Student: The target is an effector-binding domain-containing protein, with this sequence: MDYEIKLLDLPAQPVLIMHAVLPVEKLPEFFGKAFGGVMAYLGEIGEAPTGMPFGAYYNLDMSALEIEAGFPVAHKLPDRGELLCKEIPAGKFVSTVHRGAYDTMVPAYEAMTEWAKTNHLEPSGVAYEYYLNDPSADPSIVAETEVRFPVKE

The starting nanobody is: QVQLVESGGGLVQAGDSLRLSCAASGRTSRITIMAWFRQAPGKEREFVAAIDWSDGSTYYADSVRGRFTISKDNAKNTVNLRMNSLKSEDTAIYYCAALVANFRNFVSLDYVYQYWGQGTQVTVSS

The predicted pose of the binder on its target:
């Protein structure tokens, strides 16, 4: 699979998220709860997200994934129940777009890791996935996911 | 700040037509997409139709394509759903929804919609 890989230099990004540690089988339910919760909160305060829904993956243990799910927002907001306002730090990110089902993404991760190594960049160990569409709504849609790895300087 | 109020639901017979309306009020200038969803008892809420507020582009679930028509009236901040050739499977509570971000790739997914009406019942008897 050929990937078009880019190095991005991004400012700090406030985000509104829900955090969980759960097995991979529970992800769809968690994403629905997290995304719906964030959108409801933003609606109540008259605000909108500034970017696509995303997941932040802190490990790869499929029996106990540590994940945060939510949206970028314009500025810091108060925490509310399970919703937490955090910040994605400013810095450099290796980025590519994967087209395909979520269970076909390993080659994208491998290509990004190798690209970073070849370019003398060290990924910090977090993977951000920005969901550019959602094939669950229409089975004819090919999923498009932007994957970003923050890197150390 | 957006309030959505649906109207036009009721009891009809299979083959009949019905028109639903959704009036938006409050901070409506930021709305980008308005949509209809429906939920039958014991089932998950499902997408029906959406309309892009700026260019008028329309989107339909396969189950209603060709039978339902979504339209907008910018002067009244109103979205309408004309439902023709109704079937018993169309029985549900119909909800109006609005979002204020550009999520055109997500128009059929309920979690991107920030504002919801209270719903109007449509019952189609066979």
């Amino acid at each position: 699979m050929d990937y078009e890989i880019k190095l991005l230099d991004l400012p700090a990004q406030p985000v509104l998220i829900m955090h969980a540690v759960l097995p991979v089988e529970k992800l769809p339910e968690f994403f629905g709860k997290a995304f719906g919760g964030v959108m409801a909160y933003l609606g109540e305060i008259g605000e909108a997200p500034t970017g696509m829904p995303f997941g932040a993956y802190y490990n790869l243990d499929m029996s106990a994934l540590e994940i945060e799910a939510g949206f970028p927002v314009a500025h810091k907001l108060p925490d509310r129940g399970e919703l937490l306002c955090k910040e994605i730090p400013a810095g450099k990110f290796v980025s590519t777009v994967h087209r395909g089902a979520y269970d076909t993404m390993v080659p994208a991760y491998e290509a990004m890791t190798e690209w970073a190594k070849t370019n003398h960049l060290e990924p910090s160990g977090v993977a951000y996935e920005y969901y550019l569409n959602d094939p669950s709504a229409d089975p004819s849609i090919v999923a498009e996911t932007e994957v970003r790895f923050p890197v150390k300087e | 700040q957006v309030q959505l109020v649906e109207s036009g639901g009721g009891l009809v017979q299979a083959g009949d037509s019905l028109r639903l309306s959704c009036a938006a009020s409050g901070r409506t200038s930021r709305i980008t997409i308005m949509a209809w969803f429906r939920q039958a008892p014991g089932k998950e809420r499902e997408f029906v139709a959406a309309i892009d507020w700026s260019d008028g582009s329309t989107y339909y679930a396969d189950s209603v394509r060709g039978r339902f028509t979504i339209s907008k009236d910018n002067a009244k901040n109103t979205v309408n759903l004309r439902m023709n050739s109704l079937k018993s499977e169309d029985t549900a509570i119909y909800y109006c929804a609005a979002l204020v971000a550009n999520f055109r790739n997500f128009v059929s997914l309920d979690y991107v919609y920030q504002y919801w009406g209270q719903g109007t019942q449509v019952t189609v008897s066979s």

Tutor: Every structure and effect on binding here comes from computation, not experiment.

Student: Numbering sequentially along each chain, the first design changes the binder's CDR3 loop: Phe106 to Gln, Tyr111 to Trp and Gln114 to Phe. Phe106 touches target Met52, Pro53 and Leu132 through Asp134, Tyr111 meets target Phe35, and Gln114 contacts target Met39 and the Glu47 backbone. What's the verdict?

Tutor: Unfavourable, with weaker predicted binding. No reliable pose emerges, and no single substitution can be blamed.

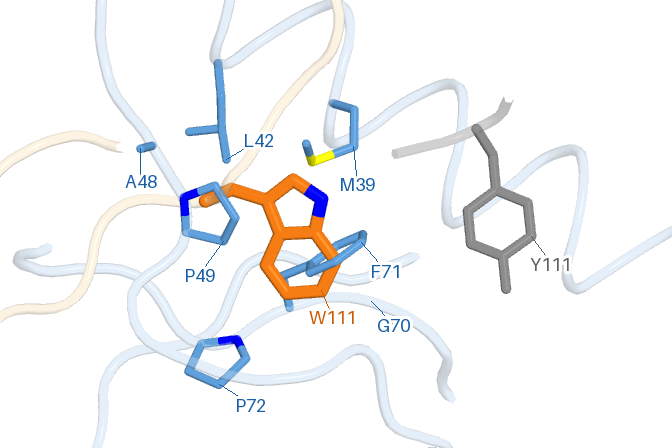
Tyr111 to Trp is overlaid on the earlier pose, old side chain gray and new orange, with target residues including Met39, Pro49 and Phe71 in blue. In every panel, a dashed line is a polar contact in that particular model; a bond that most other predictions lack is treated as absent in the text.

Student: Next come Asn105 to Leu, Phe106 to Thr and Ser108 to Met. Beside Phe106, Asn105 hydrogen-bonds to target Leu132's backbone, while Ser108 touches target Ala137. Is this a downgrade from the start?

Tutor: Yes, a predicted downgrade, with an uncertain pose. Losing both a hydrogen-bonding amide and an aromatic ring may loosen the hold on that target loop.

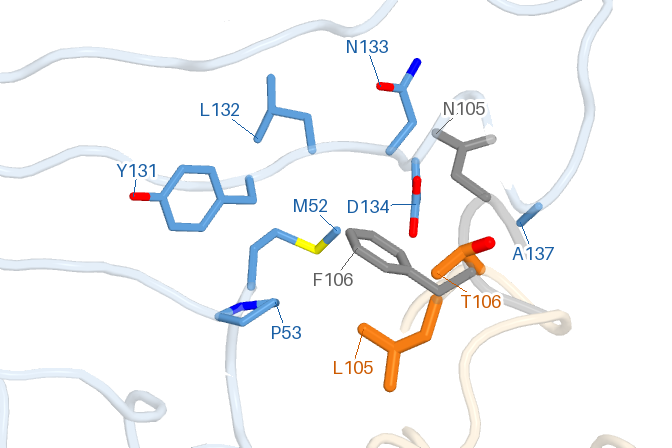
Phe106 to Thr and Asn105 to Leu appear with target Met52, Pro53 and Leu132.

Student: Binder Val100 only grazes target Glu47 and Ala48. Would Val100 to Leu bind less well?

Tutor: No, it is predicted to bind far better, and becomes the current lead. Leucine also brushes target Gly46, and binder Gln1 gains contact with target Ile45. Its longer reach may help, though these small changes hardly explain so large a gain.

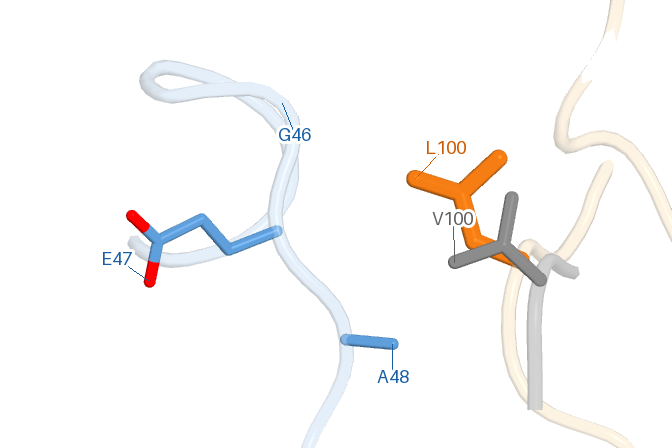
Val100 to Leu appears with target Gly46, Glu47 and Ala48.

Student: In CDR1, Arg30 hydrogen-bonds to target Gly46's backbone. Asn105 holds target Leu132, and Leu109 rests against target Asp134. Weaker or stronger with Arg30 to Gly, Asn105 to Leu and Leu109 to His?

Tutor: Much weaker in the prediction, with no dependable pose. Removing side chains that bond to the target's backbone is a plausible cause.

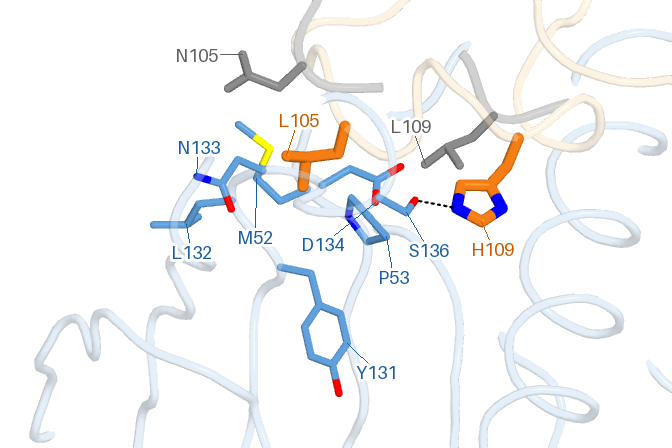
Asn105 to Leu and Leu109 to His appear with target Leu132, Asn133 and Asp134.

Student: Leu100 skims target Gly46 through Ala48, Leu109 meets target Asp134, and Val112 grazes target Met39. Gain, loss or no change from Leu100 to Asp, Leu109 to Asn and Val112 to Ile?

Tutor: A large predicted loss. Asn109 hydrogen-bonds to target Asp134 and Ile112 reaches target Phe71, but binder Tyr115 loses its bond to target Gly43. Aspartate may also be unwelcome near the target's acidic Glu47.

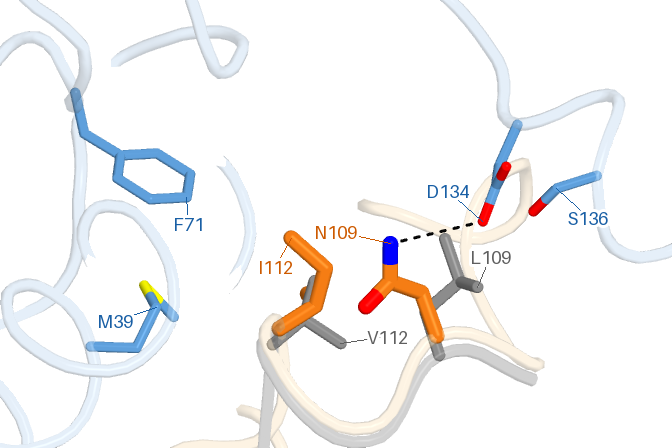
Leu109 to Asn and Val112 to Ile appear with target Met39, Phe71 and Asp134.

Student: Ala101 sits against target Pro49, and Asn105 against target Leu132 and Asn133. What's the verdict on Ala101 to Met with Asn105 to Arg?

Tutor: Unfavourable, with much weaker computed binding. Met101 adds target Gly51 and Arg105 forms a salt bridge with target Glu144, yet binder Phe103 loses target Met52 and binder Tyr111 loses a hydrogen bond to target Asp134. The larger side chains may displace their neighbours.

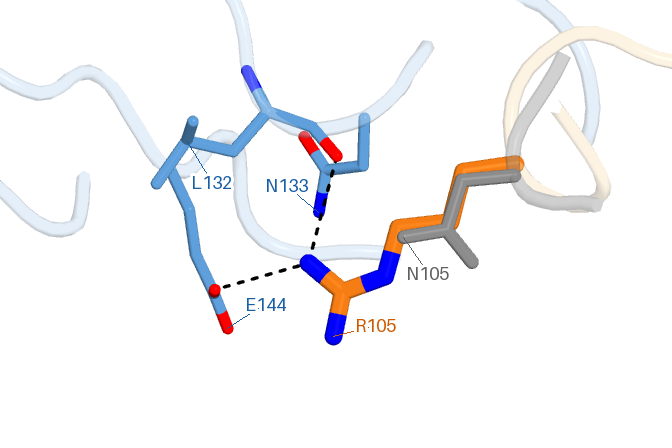
Asn105 to Arg appears with target Leu132, Asn133 and Glu144.

Student: Arg30 and Asn105 bond to the target's backbone, and Tyr111 contacts target Phe35 and Asp134. Is combining Arg30 to Ala, Asn105 to Arg and Tyr111 to Arg a downgrade?

Tutor: Yes, a steep predicted downgrade. The binder can't be placed with confidence, so contacts offer no explanation.

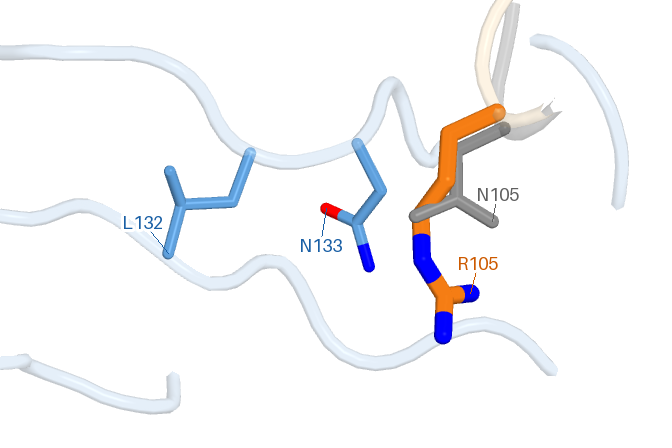
Asn105 to Arg is overlaid on the earlier pose, beside target Leu132 and Asn133.

Student: Would Leu100 to Thr alone, at that light contact with target Gly46 through Ala48, bind less well than the current lead?

Tutor: Yes, far less well, as modelled. Threonine brushes only target Ala48. Binder Arg30 loses its bond to target Gly46, and binder Gln1 and Phe103 lose packing, though Asn105 gains a backbone bond to target Asp134. Short, beta-branched threonine and valine may seat the loop less well than leucine.

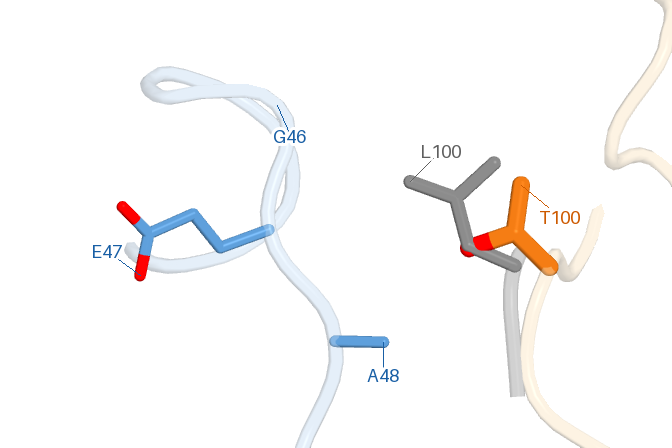
Leu100 to Thr appears with target Gly46, Glu47 and Ala48.

Student: Leu100 borders target Gly46, Phe106 lies across target Pro53 and Leu132, and Tyr115 hydrogen-bonds to target Gly43's backbone. Weaker or stronger with Leu100 to Met, Phe106 to Ile and Tyr115 to Gly?

Tutor: Much weaker, by prediction, and the pose is unresolved. Stripping out both aromatic rings probably sacrifices packing.

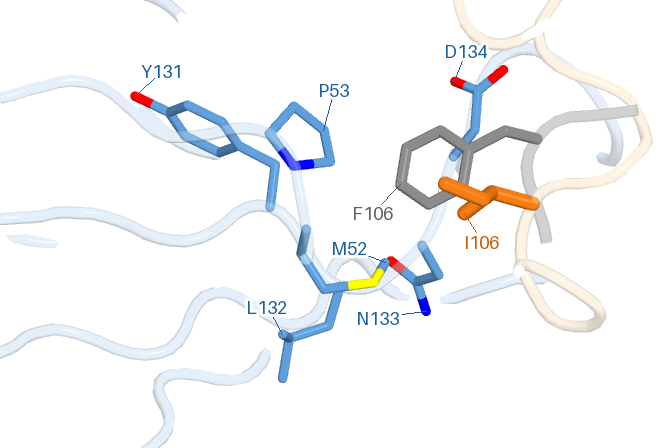
Phe106 to Ile appears with target Met52, Pro53 and Tyr131 through Asp134.

Student: Phe103 nestles among target Pro49, Gly51, Met52 and Phe71, with Tyr111 at target Phe35 and Val112 near target Met39. Gain, loss or no change from Phe103 to Asn, Tyr111 to Asn and Val112 to Ile?

Tutor: A large computed loss, without a trustworthy pose. Small polar amides likely suit this greasy surface poorly.

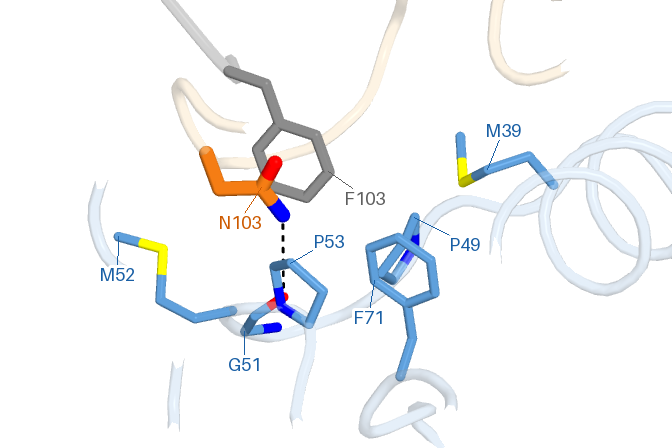
Phe103 to Asn appears with target Pro49, Met52 and Phe71.

Student: Tyr115 both leans on and bonds to Gly43 in a target helix. What's the verdict on Tyr115 to Ile alone?

Tutor: Unfavourable: predicted binding falls sharply. Isoleucine makes no lasting contact, and binder Gln1 and Gln114 lose packing nearby. Glycine leaves the backbone exposed, which probably suits tyrosine's flat ring and hydroxyl.

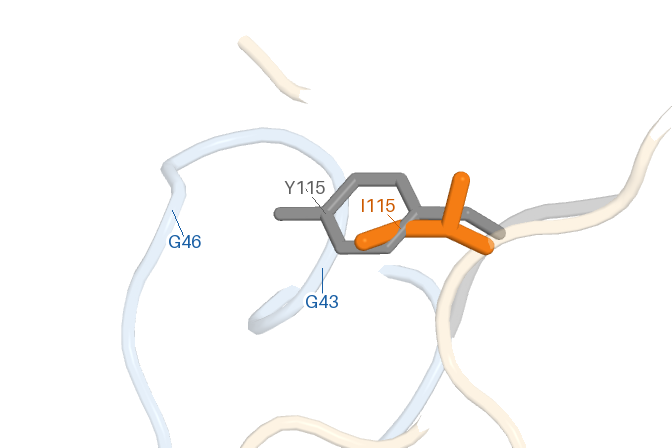
Tyr115 to Ile appears with target Gly43 and Gly46.

Student: Take Leu109 to Ile, Val112 to Leu and Tyr115 to Trp, where the old residues meet target Asp134, Met39 and Gly43 respectively. Should that count as a downgrade?

Tutor: Yes, a predicted downgrade. Ile109 keeps target Asp134 and Leu112 reaches target Phe71, while contacts elsewhere shift both ways. Trp115 still covers target Gly43 but lacks the hydrogen bond, again suggesting that the hydroxyl matters.

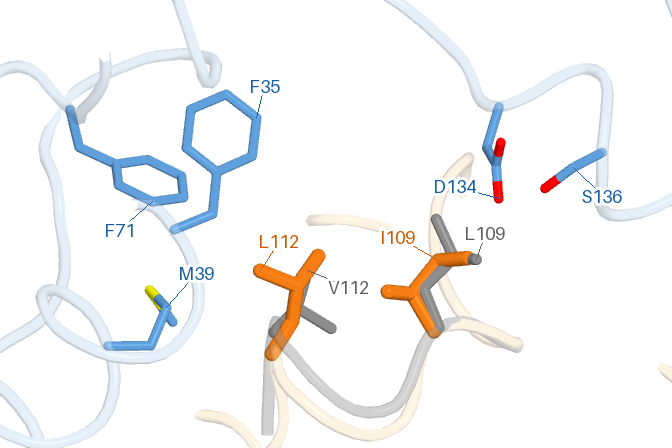
Leu109 to Ile and Val112 to Leu appear with target Met39, Phe71 and Asp134.

Student: Leu100 lightly touches target Gly46 through Ala48, as Val112 does target Met39. Would Leu100 to Val with Val112 to Phe bind less well?

Tutor: Yes, it is expected to bind far less well. Phe112 reaches target Pro53 and Phe71, but binder Ala101 leaves target Pro49 and Tyr111 loses its bond to target Asp134. Undoing the helpful leucine could account for much of the drop.

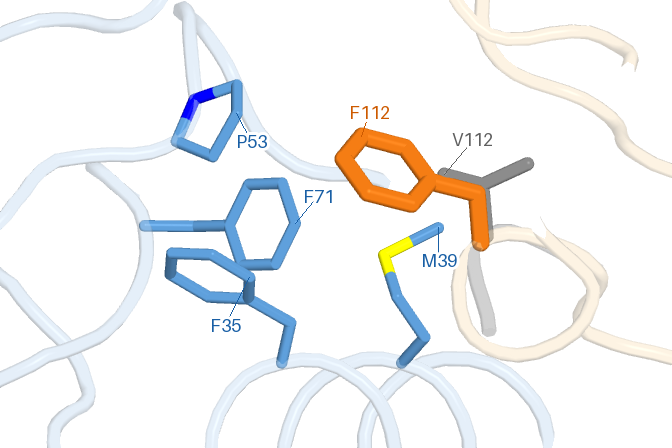
Val112 to Phe appears with target Phe35, Met39, Pro53 and Phe71.

Student: Phe103 occupies the patch around target Met52 and Phe71, and Ser108 just reaches target Ala137. Weaker or stronger with Phe103 to Trp and Ser108 to Arg?

Tutor: Much weaker, as computed, with no settled pose. Tryptophan may be too bulky there, though arginine could also be responsible.

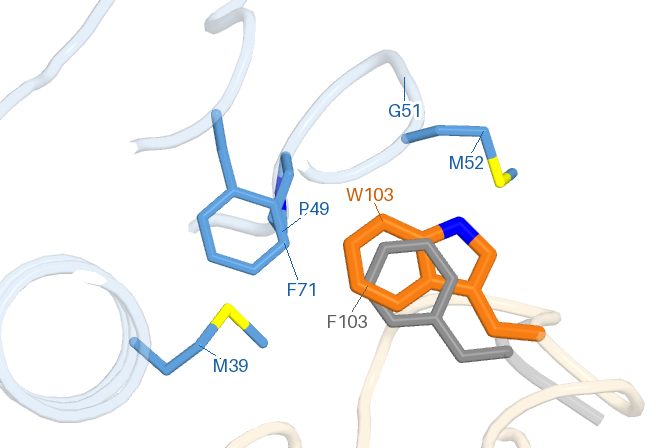
Phe103 to Trp appears with target Pro49, Met52 and Phe71.

Student: Ser108 lies near target Ala137, Leu109 touches target Asp134, and Tyr111 spans target Phe35 and Asp134. Gain, loss or no change from Ser108 to Asp, Leu109 to Ile and Tyr111 to Lys?

Tutor: A large predicted loss. The placement is uncertain, but losing the ring and adding an acid near target Asp134 could both hurt.

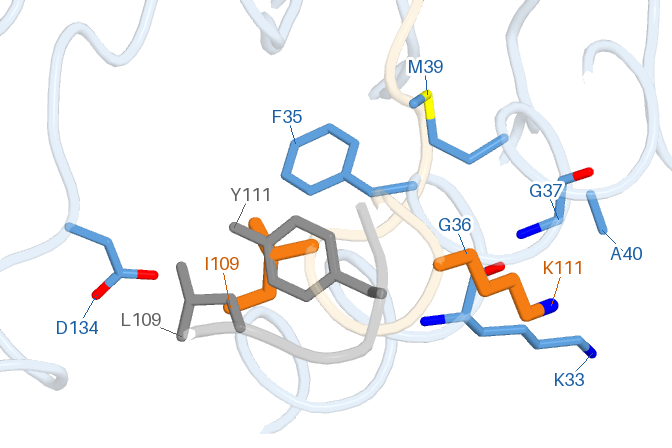
Leu109 to Ile and Tyr111 to Lys are overlaid on the earlier pose, with target Phe35, Met39 and Asp134.

Student: Arg30 bonds to target Gly46, while Leu100 and Ser108 skim target Glu47 and Ala137 respectively. What's the verdict on Arg30 to Asn, Leu100 to Glu and Ser108 to Leu?

Tutor: Unfavourable, with far weaker predicted binding and no convincing pose. Asparagine may be too short to keep the bond, and target Glu47 may repel the new glutamate.

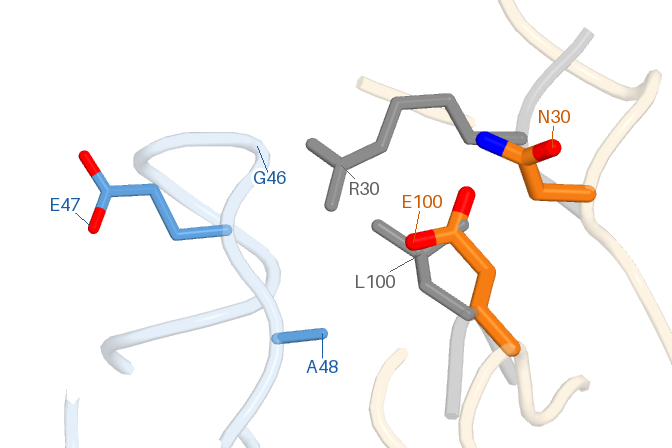
Leu100 to Glu and Arg30 to Asn appear with target Gly46, Glu47 and Ala48.

Student: Phe103 contacts target Pro49, Gly51, Met52 and Phe71, and Leu109 rests on target Asp134. Is Phe103 to Leu with Leu109 to Arg a downgrade?

Tutor: No, a predicted upgrade, and both join Leu100 in the current lead. Leu103 keeps only target Met52, but Arg109 forms a salt bridge with target Asp134 and a hydrogen bond to target Ser136. Binder Phe106 also gains target Tyr131. Pairing the acid with a positive charge plausibly helps, although neither substitution is tested alone.

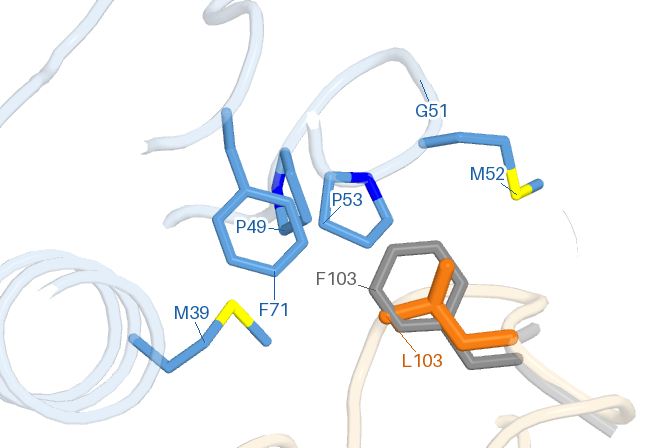
Phe103 to Leu appears with target Pro49, Met52 and Phe71.

Student: Binder Trp53, in CDR2, has no persistent target contact, while Ser108 and Val112 graze target Ala137 and Met39. Would Trp53 to Arg, Ser108 to Gly and Val112 to Ile bind less well?

Tutor: No, this design is predicted to bind better and becomes the current lead. Binder Arg53 and Gly108 make no regular contact, and Ile112 still only grazes target Met39. Elsewhere, Leu100 settles against target Gly46, Asn105 gains a backbone bond to target Asp134, and Tyr111 gains target Gly32 while losing its Asp134 bond. The loop may be adjusting, but the contacts don't reveal which substitution helps.

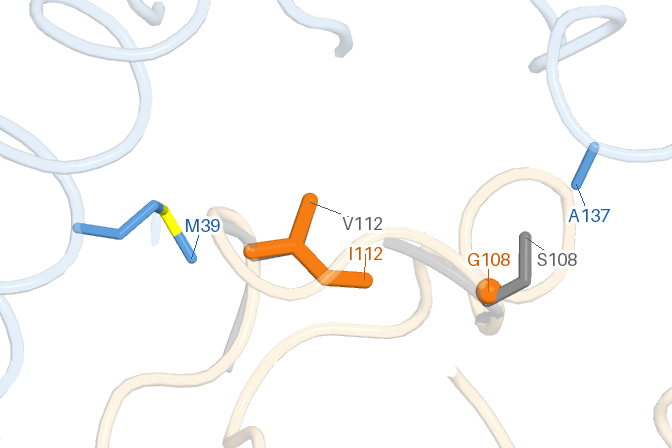
Val112 to Ile and Ser108 to Gly appear with target Met39 and Ala137.

Student: Which design is best overall?

Tutor: That one, with a confident modelled interface and far better predicted binding than the start. It carries Trp53 to Arg, Val100 to Leu, Phe103 to Leu, Ser108 to Gly, Leu109 to Arg and Val112 to Ile.

Its sequence is: QVQLVESGGGLVQAGDSLRLSCAASGRTSRITIMAWFRQAPGKEREFVAAIDRSDGSTYYADSVRGRFTISKDNAKNTVNLRMNSLKSEDTAIYYCAALLANLRNFVGRDYIYQYWGQGTQVTVSS

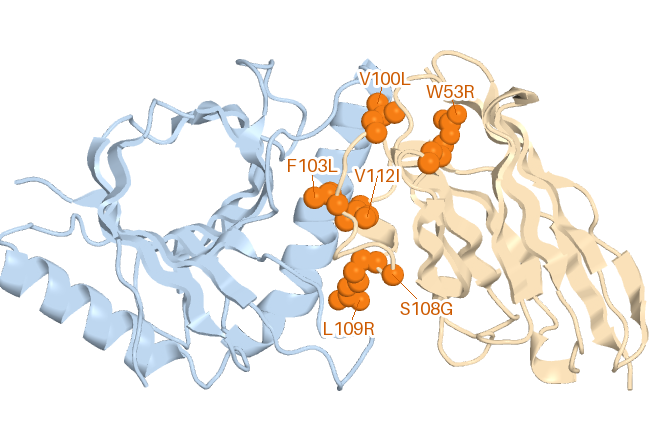
The whole final complex shows the target in pale blue and the binder in pale orange, with side chains that differ from the start as orange spheres.

Student: What does this target want from a binder?

Tutor: The predictions favour an interface carried mainly by CDR3. Single substitutions give the clearest support to Leu100 beside target Gly46 and Tyr115 on target Gly43.

Combined substitutions suggest the rest. They favour Arg109 against target Asp134 and Ser136, small Ala101 at target Pro49, and a moderately sized hydrophobic residue at binder position 103 on target Met52. They also favour keeping aromatic Phe106 and Tyr111, along with Arg30 and Asn105, which bond to the target's backbone.

The predictions argue against beta-branched or acidic residues at binder position 100, and against giving up the rings at 106, 111 and 115. Extra bulk also deserves caution, since designs that gain new contacts while disturbing existing ones often fare worse.